# Pairing a minibinder with an exposed strand of lipoate--protein ligase

An exposed β-strand poses a mixed chemical problem. Its backbone offers hydrogen bonds only to a closely aligned partner, its nonpolar side chains shed water only when covered, and any charges buried along with them need compensation. The site on lipoate--protein ligase from a Spirochaetaceae bacterium combined all these features, and the binder was an 86-residue minibinder. All structures and outcomes here came from computation, not from experiment.

Target sequence: MRIETMGKPEGCKLLRVSVELSDPAGSDSLIGWISVRGDFFAVPEEGFEALGKSLSGVRVRDLAEVFETQARKLGIKTLGISGQALQSLIEGNFHGR

Starting binder: PSLLARMVNAIRNAVDDAVEKKEGPEITLILRGVKILANFESDDAEDFLENAAEFLREVLKDMGVDENSGGGEPFPLDAPDYPINQ

Co-folded model of the target and the binder:
């Protein structure tokens, strides 16, 4: 199942998230892939791309923890995007659909 | 102009171009081989550029680079005129 959602999570400006989830969609769903646009910064770019790919196979409920753990492990800095912001946007879509 | 100011101006130029085209670009700024991603989607370029300055200042600090080092070296030393979209 493909979901697109957008918003301004706390501490962020604009984030637009496109995600493919295993069926049925919910917090236990596995991430197939995730793509993010919005107003944000990341360094190093290649590390951020690898971080995004590392979220494949992760449950939505675990997204925030895995994102932040991998960012720390890979030395990735961000502004305007966070694991909690992404997870909140996706899970918010489950209730607002 | 300082190194920080030149980096922010590079992002400003890319943002101004994206606003004209009505699409948000992915902007890659290259500093001493380090690729810095800036993604711009909204119409609020001024707020975005304020955030860019904040982010780039922290990046320079982490790299041990003086943000005020514009007087002795042109930016970028080893890159094309302005690093832009991937």
């Amino acid at each position: 199942m493909r979901i697109e959602t957008m918003g301004k999570p706390e501490g962020c400006k604009l984030l637009r998230v496109s995600v493919e989830l295993s069926d049925p969609a919910g917090s236990d769903s596995l991430i197939g892939w995730i793509s993010v646009r919005g107003d944000f910064f990341a360094v190093p770019e290649e590390g951020f791309e690898a971080l995004g790919k590392s979220l494949s196979g992760v449950r939505v409920r675990d997204l925030a923890e895995v994102f932040e753990t991998q960012a720390r492990k890979l030395g990735i800095k961000t502004l305007g995007i966070s694991g909690q912001a992404l997870q909140s946007l996706i899970e918010g879509n489950f209730h607002g659909r | 102009p300082s190194l920080l100011a030149r980096m922010v101006n590079a992002i400003r130029n890319a943002v101004d171009d994206a606003v004209e085209k009505k699409e948000g670009p992915e902007i890659t700024l290259i500093l001493r081989g380090v690729k810095i991603l800036a993604n711009f989607e909204s119409d609020d370029a001024e707020d975005f550029l304020e955030n860019a300055a904040e982010f780039l200042r922290e990046v320079l600090k982490d790299m041990g680079v003086d943000e005020n080092s514009g007087g002795g070296e042109p930016f970028p030393l080893d890159a094309p005129d302005y690093p832009i979209n991937q």

In the starting model, binder strand 2 (K35 to F40) ran alongside the target stretch from G38 to E45, while binder helix 2 covered the target's F41, V43 and L79. Each step edited the template, meaning the best design up to that point.

## Step 1: P83->S

Adding P83->S to the binder was predicted to make binding tighter. Neither proline nor serine at this loop position near the C-terminus held a steady contact with the target. Binder T28 gained packing against target E45, but the contacts did not reveal how so distant an edit helped. The variant became the template.

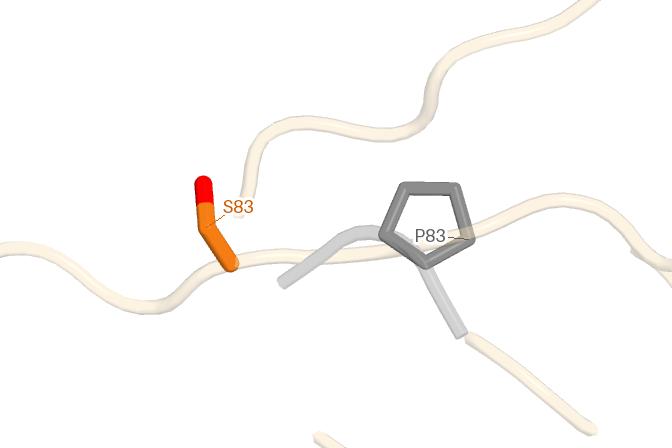
P83->S, with the old binder superposed on the new pose, the old side chain gray and the new one orange; target residues, blue in the close-ups, are too distant to appear. Here and below, any dashes link polar atoms that lie close in one sampled model; only those that persist from model to model count as bonds in the text.

## Step 2: K35->F

Modelling of K35->F indicated impaired binding. On strand 2, lysine had made a backbone hydrogen bond with target E45 and had both packed against target E46 and formed a salt bridge with it. Phenylalanine kept only the backbone bond, so losing the partner for that carboxylate was the likely cost. The template kept K35.

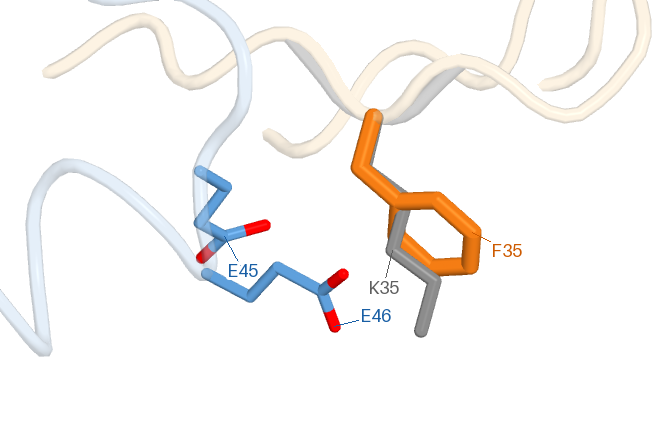
K35->F beside target E45 and E46.

## Step 3: N39->M and E50->R

The N39->M and E50->R edits together helped predicted binding. Methionine preserved this strand position's backbone bond and packing with target F40 and also reached target R37, whose aliphatic stem can suit a flexible nonpolar neighbour. Position 50, in helix 2, had no lasting target contact before or after.

Elsewhere, binder E26 gained a salt bridge to target R37 and binder F40 settled against target D39, while binder D62 stopped packing on target K77. Neither edit could be credited alone, and both entered the template.

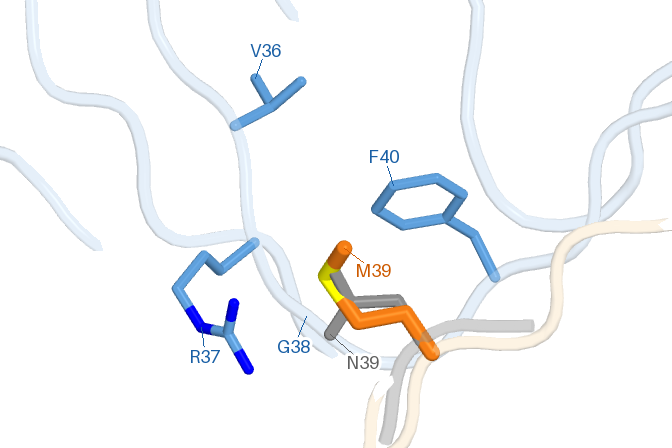
N39->M among target V36, R37, G38 and F40.

## Step 4: F48->S and N51->S

With F48->S and N51->S, predicted binding went down sharply, and no reliable complex emerged. In helix 2, binder F48 had rested on target D39 and F41, and binder N51 on target F41 and L79. Two small serines probably left the target's F41 ring poorly covered. Both were discarded.

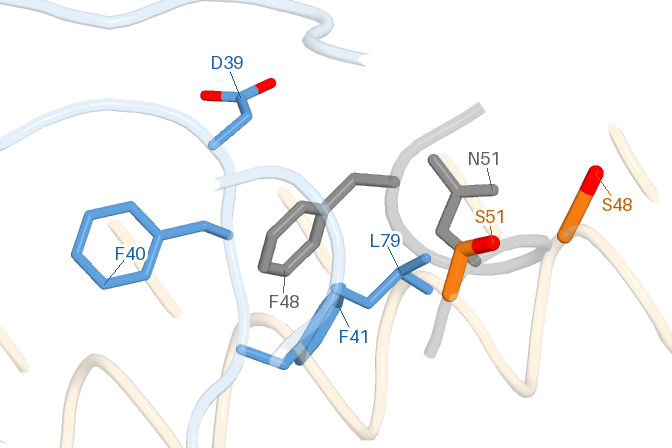
F48->S and N51->S, overlaid on the earlier pose, with target D39, F40, F41 and L79.

## Step 5: K35->R and F40->I

Adding K35->R and F40->I was expected to make binding much weaker, with the binder's placement left uncertain. Arginine retained the charge that had paired with target E46, though in a bulkier group. Isoleucine put a β-branched side chain where binder F40 had bonded to the backbone of target G38 and touched target D39. Either could have been responsible, and the template stayed unchanged.

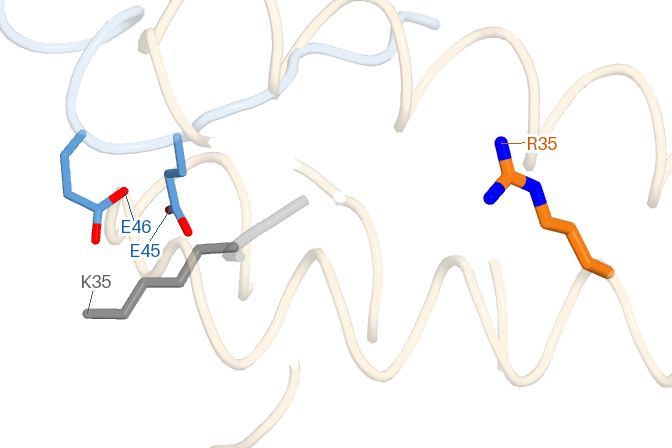
K35->R, overlaid on the earlier pose, with target E45 and E46.

## Step 6: F48->M and E54->D

For F48->M with E54->D, the model gave severely impaired binding. Methionine still touched target D39 and F41 and added target F40, while shortening the acid at helix position 54 removed a marginal contact with target L79. Binder I11 reached target F41 and binder D62 regained packing on target K77, but binder N51, F40 and T28 lost packing on target F41, D39 and E45, respectively.

A flexible chain may have supported its neighbours less well than a rigid ring, although the second edit clouded that reading. Neither was kept.

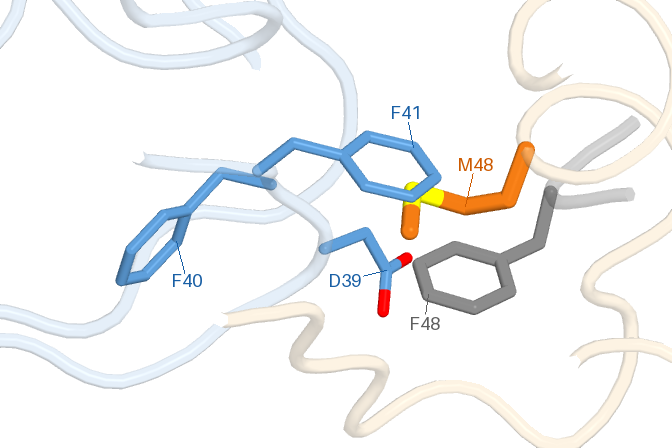
F48->M against target D39, F40 and F41.

## Step 7: F55->H

The F55->H edit hurt predicted binding badly. From helix 2, phenylalanine had spanned target F41, A42, V43, K77, T78 and L79; histidine reached only F41 and L79. Binder D47 also lost packing on target K13, and binder N51 on target F41. The smaller, more polar ring appeared to be a poor lid for this largely nonpolar patch, and F55 stayed.

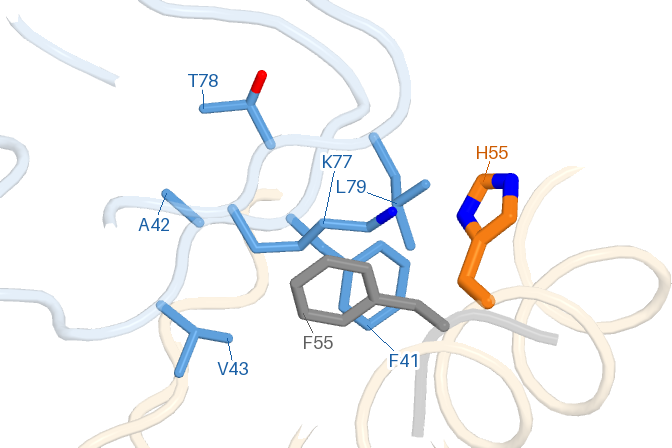
F55->H over target F41, A42, V43, K77, T78 and L79.

## Step 8: F40->K

With F40->K, predicted binding stayed about level. Lysine at the end of strand 2 only grazed target R37, G38 and D39, without the earlier backbone bond to G38. Binder E41 shifted its packing from target R37 to L14, binder D62 gained packing on target K77, and binder F48 lost it on target D39. An aromatic ring thus seemed dispensable at binder position 40, but with no clear gain the template kept it.

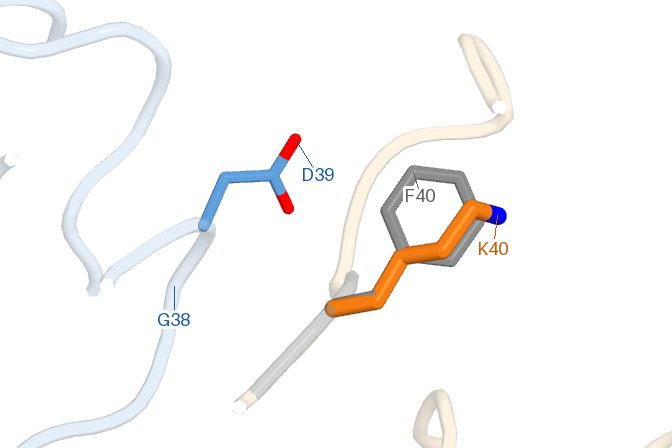
F40->K near target G38 and D39.

## Step 9: D44->L

Adding D44->L was predicted to weaken binding greatly, and no dependable pose was found. This loop aspartate had formed a salt bridge with target K13, which leucine could not replace. The loss of that pairing, or of a loop shape favoured by aspartate, may explain the result. The edit was dropped.

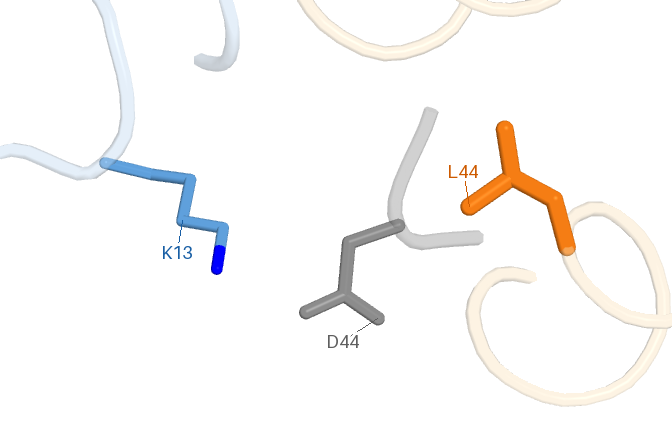
D44->L, overlaid on the earlier pose, with target K13.

## Step 10: F48->L

The computed result for F48->L was greatly impaired binding. Leucine still touched target F41 but no longer reached target D39. Packing of binder F40 on target D39 and of binder N51 on target F41 vanished too, as in step 6. This single edit suggested that position 48 needed the reach and flat shape of phenylalanine as well as its hydrophobicity. The template retained F48.

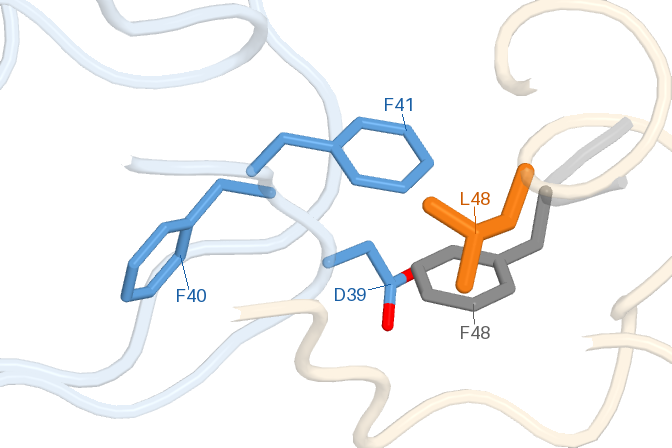
F48->L against target D39, F40 and F41.

## Step 11: I11->K and F48->W

The I11->K and F48->W edits hurt predicted binding severely and left no trustworthy pose. Binder I11, in helix 1, had lain at the fringe of target F41, so lysine brought a charge toward a nonpolar surface. Tryptophan may have crowded the space beside target D39 and F41. Their effects could not be separated, and neither was adopted.

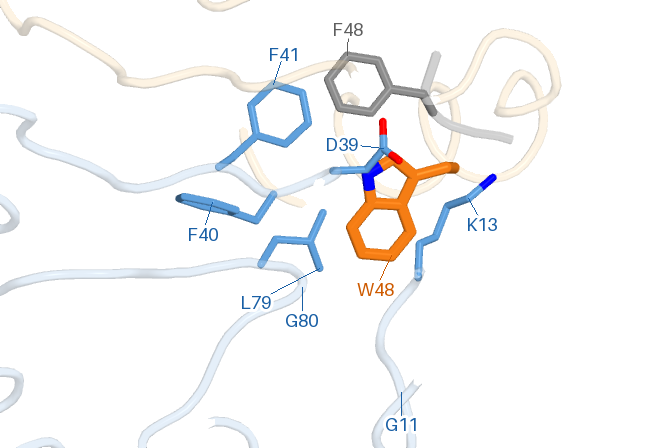
F48->W with target G11, K13, D39, F40, F41, L79 and G80.

## Step 12: F40->P and N51->D

With F40->P and N51->D, predicted binding went down. Aspartate kept the packing on target F41 and L79 and added a salt bridge to target K13, whose contacts now also included a backbone hydrogen bond from binder D47. Proline, however, only brushed target G38 and D39. Binder positions 40 and 41 both lost their backbone bonds to target G38, and binder E41 moved its packing from target R37 to L14.

Proline lacks an amide hydrogen and restricts the backbone, so disrupted strand pairing plausibly outweighed the new charge pair. The template was unchanged.

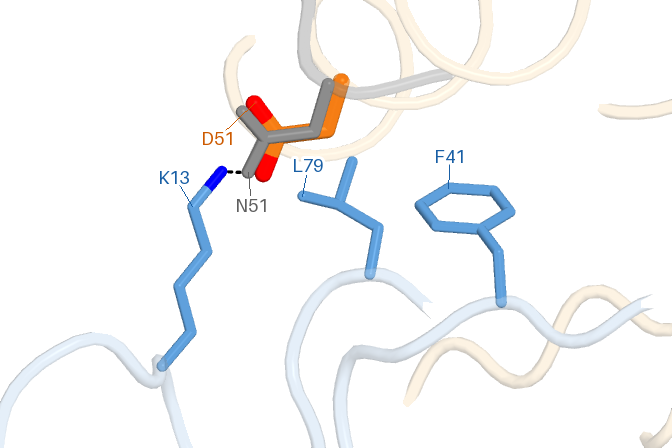
N51->D with target K13, F41 and L79.

## Step 13: E26->R and F40->L

Adding E26->R and F40->L was expected to make binding far weaker, and the complex could not be modelled with confidence. On strand 1, binder E26 had paired with target R37 while lying near the like-charged target E45. Arginine could have eased that repulsion only by creating another with R37. Leucine simultaneously replaced the binder's ring beside target G38 and D39, so the cause remained open. Both edits were set aside.

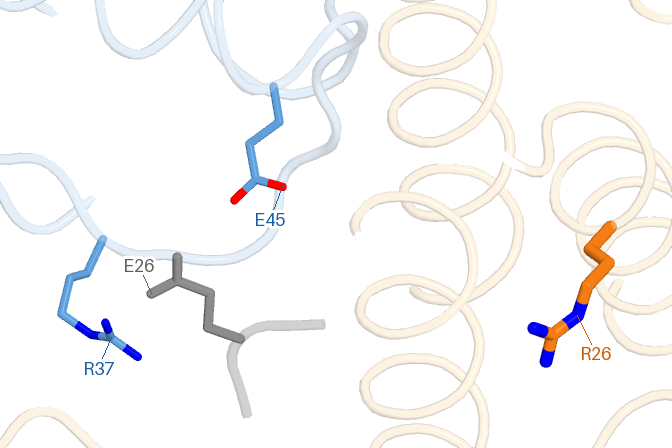
E26->R, overlaid on the earlier pose, with target R37 and E45.

## Step 14: K35->A and F48->Y

Modelling of K35->A with F48->Y indicated heavily impaired binding and no credible pose. Alanine could not form the salt bridge to target E46, and tyrosine added a hydroxyl to the ring that had packed on target D39 and F41. Step 2 made the lost lysine a suspect, so tyrosine could not be judged alone. The template kept both original residues.

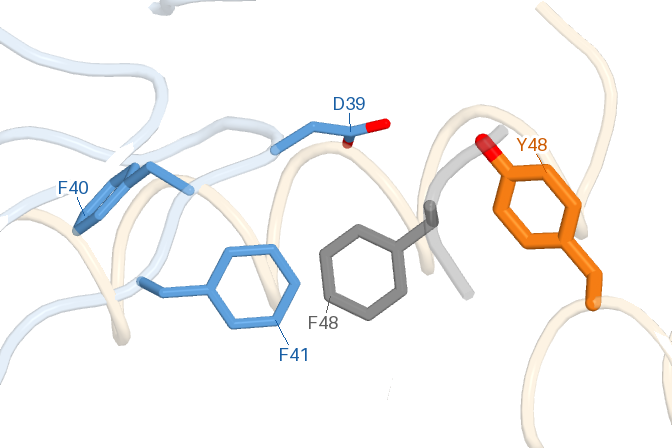
F48->Y, overlaid on the earlier pose, with target D39, F40 and F41.

## Step 15: P25->A

The P25->A edit helped predicted binding. Both proline and alanine at this strand 1 position made only glancing contact with target R37. Binder D62 recovered its packing on target K77, while binder F40 lost its packing on target D39. These shifts did little to explain the gain, though removing proline may have let the strand adopt a better geometry. The variant became the template.

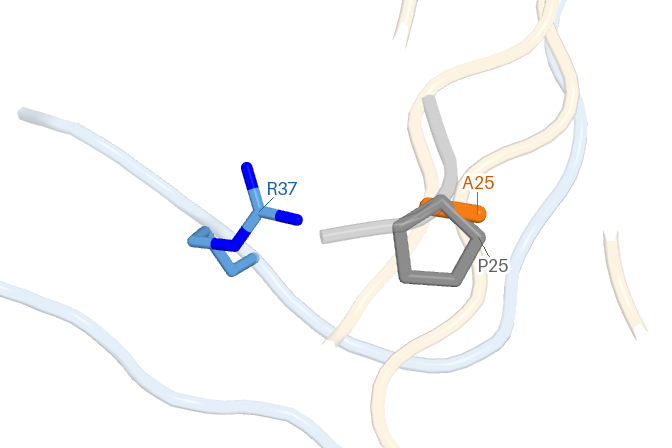
P25->A beside target R37.

## Step 16: A25->E and F40->M

With A25->E and F40->M, predicted binding fell steeply and the pose became unreliable. Glutamate placed a potential charge partner where alanine had skimmed target R37, while methionine changed the binder residue whose backbone had bonded to target G38. This pair alone could not show which edit mattered, and it was not carried forward.

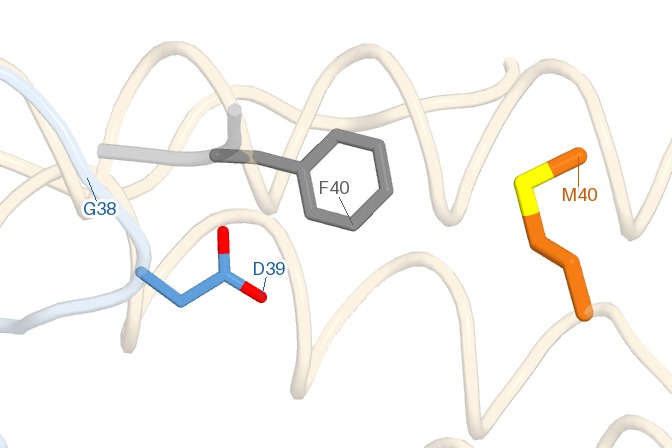
F40->M from the paired edit, overlaid on the earlier pose, with target G38 and D39.

## Step 17: F40->M

Adding F40->M alone was predicted to make binding much weaker, again without a convincing pose. Methionine was therefore sufficient to account for step 16, leaving the effect of A25->E unknown. Binder F40 had held only a backbone bond to target G38 in this template, and lysine had been tolerated there earlier, so the contacts did not explain the loss. Phenylalanine stayed.

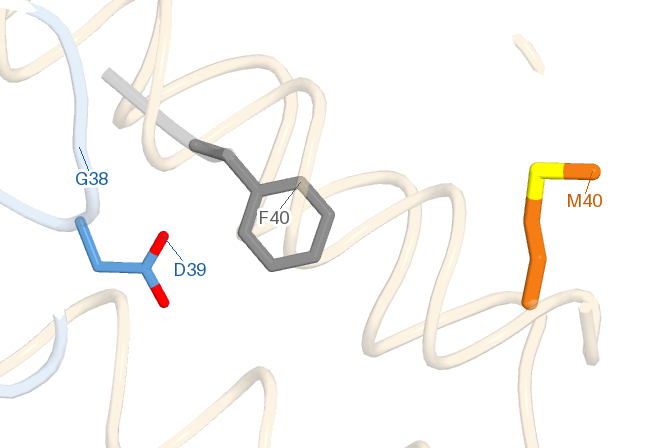
F40->M, overlaid on the earlier pose, with target G38 and D39.

## Step 18: K35->I

For K35->I, the model gave severely impaired binding and no secure placement. Isoleucine generally suits strands, but it could not reproduce lysine's salt bridge to target E46. As in step 2, a nonpolar replacement seemed ill matched to this acidic end of the site. The template kept K35.

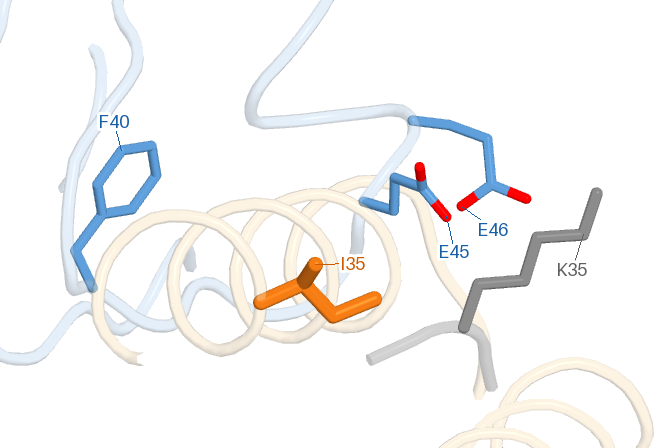
K35->I, overlaid on the earlier pose, with target F40, E45 and E46.

## The resulting design

The best design came from step 15 and carried P25->A, N39->M, E50->R and P83->S. Its interface was modelled with confidence, and its predicted binding was far better than that of the starting binder.

Final binder: PSLLARMVNAIRNAVDDAVEKKEGAEITLILRGVKILAMFESDDAEDFLRNAAEFLREVLKDMGVDENSGGGEPFPLDAPDYSINQ

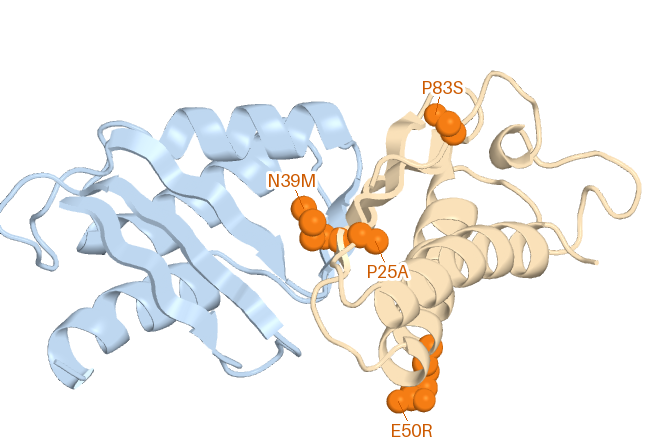
The final complex, with the target pale blue, the binder pale orange and the side chains that differ from the start as orange spheres.

## What the target wants from a binder

The predictions favoured a binder strand paired with the target backbone through binder positions 35, 37 and 39 to 41, next to a helix covering the nonpolar patch around target F41. Phenylalanine was preferred at binder positions 48 and 55, where leucine and histidine, respectively, each carried a large predicted cost.

At the rim, the models favoured complementary charges: binder K35 for target E46 and binder D44 for target K13. Binder E41 and D62 also formed salt bridges, the former with target R16 and R37 and the latter with target K77, though neither was varied. Alanine at binder position 25, serine at 83, and M39 together with R50 all improved predicted binding, with only M39 making a firm target contact.

The predictions argued against nonpolar replacements at binder positions 35 and 44, and against smaller or more polar side chains in place of the helix's two phenylalanines. At binder position 40 they favoured keeping phenylalanine, tolerated lysine and rejected methionine, while proline, leucine and isoleucine appeared only in pairs that fared worse.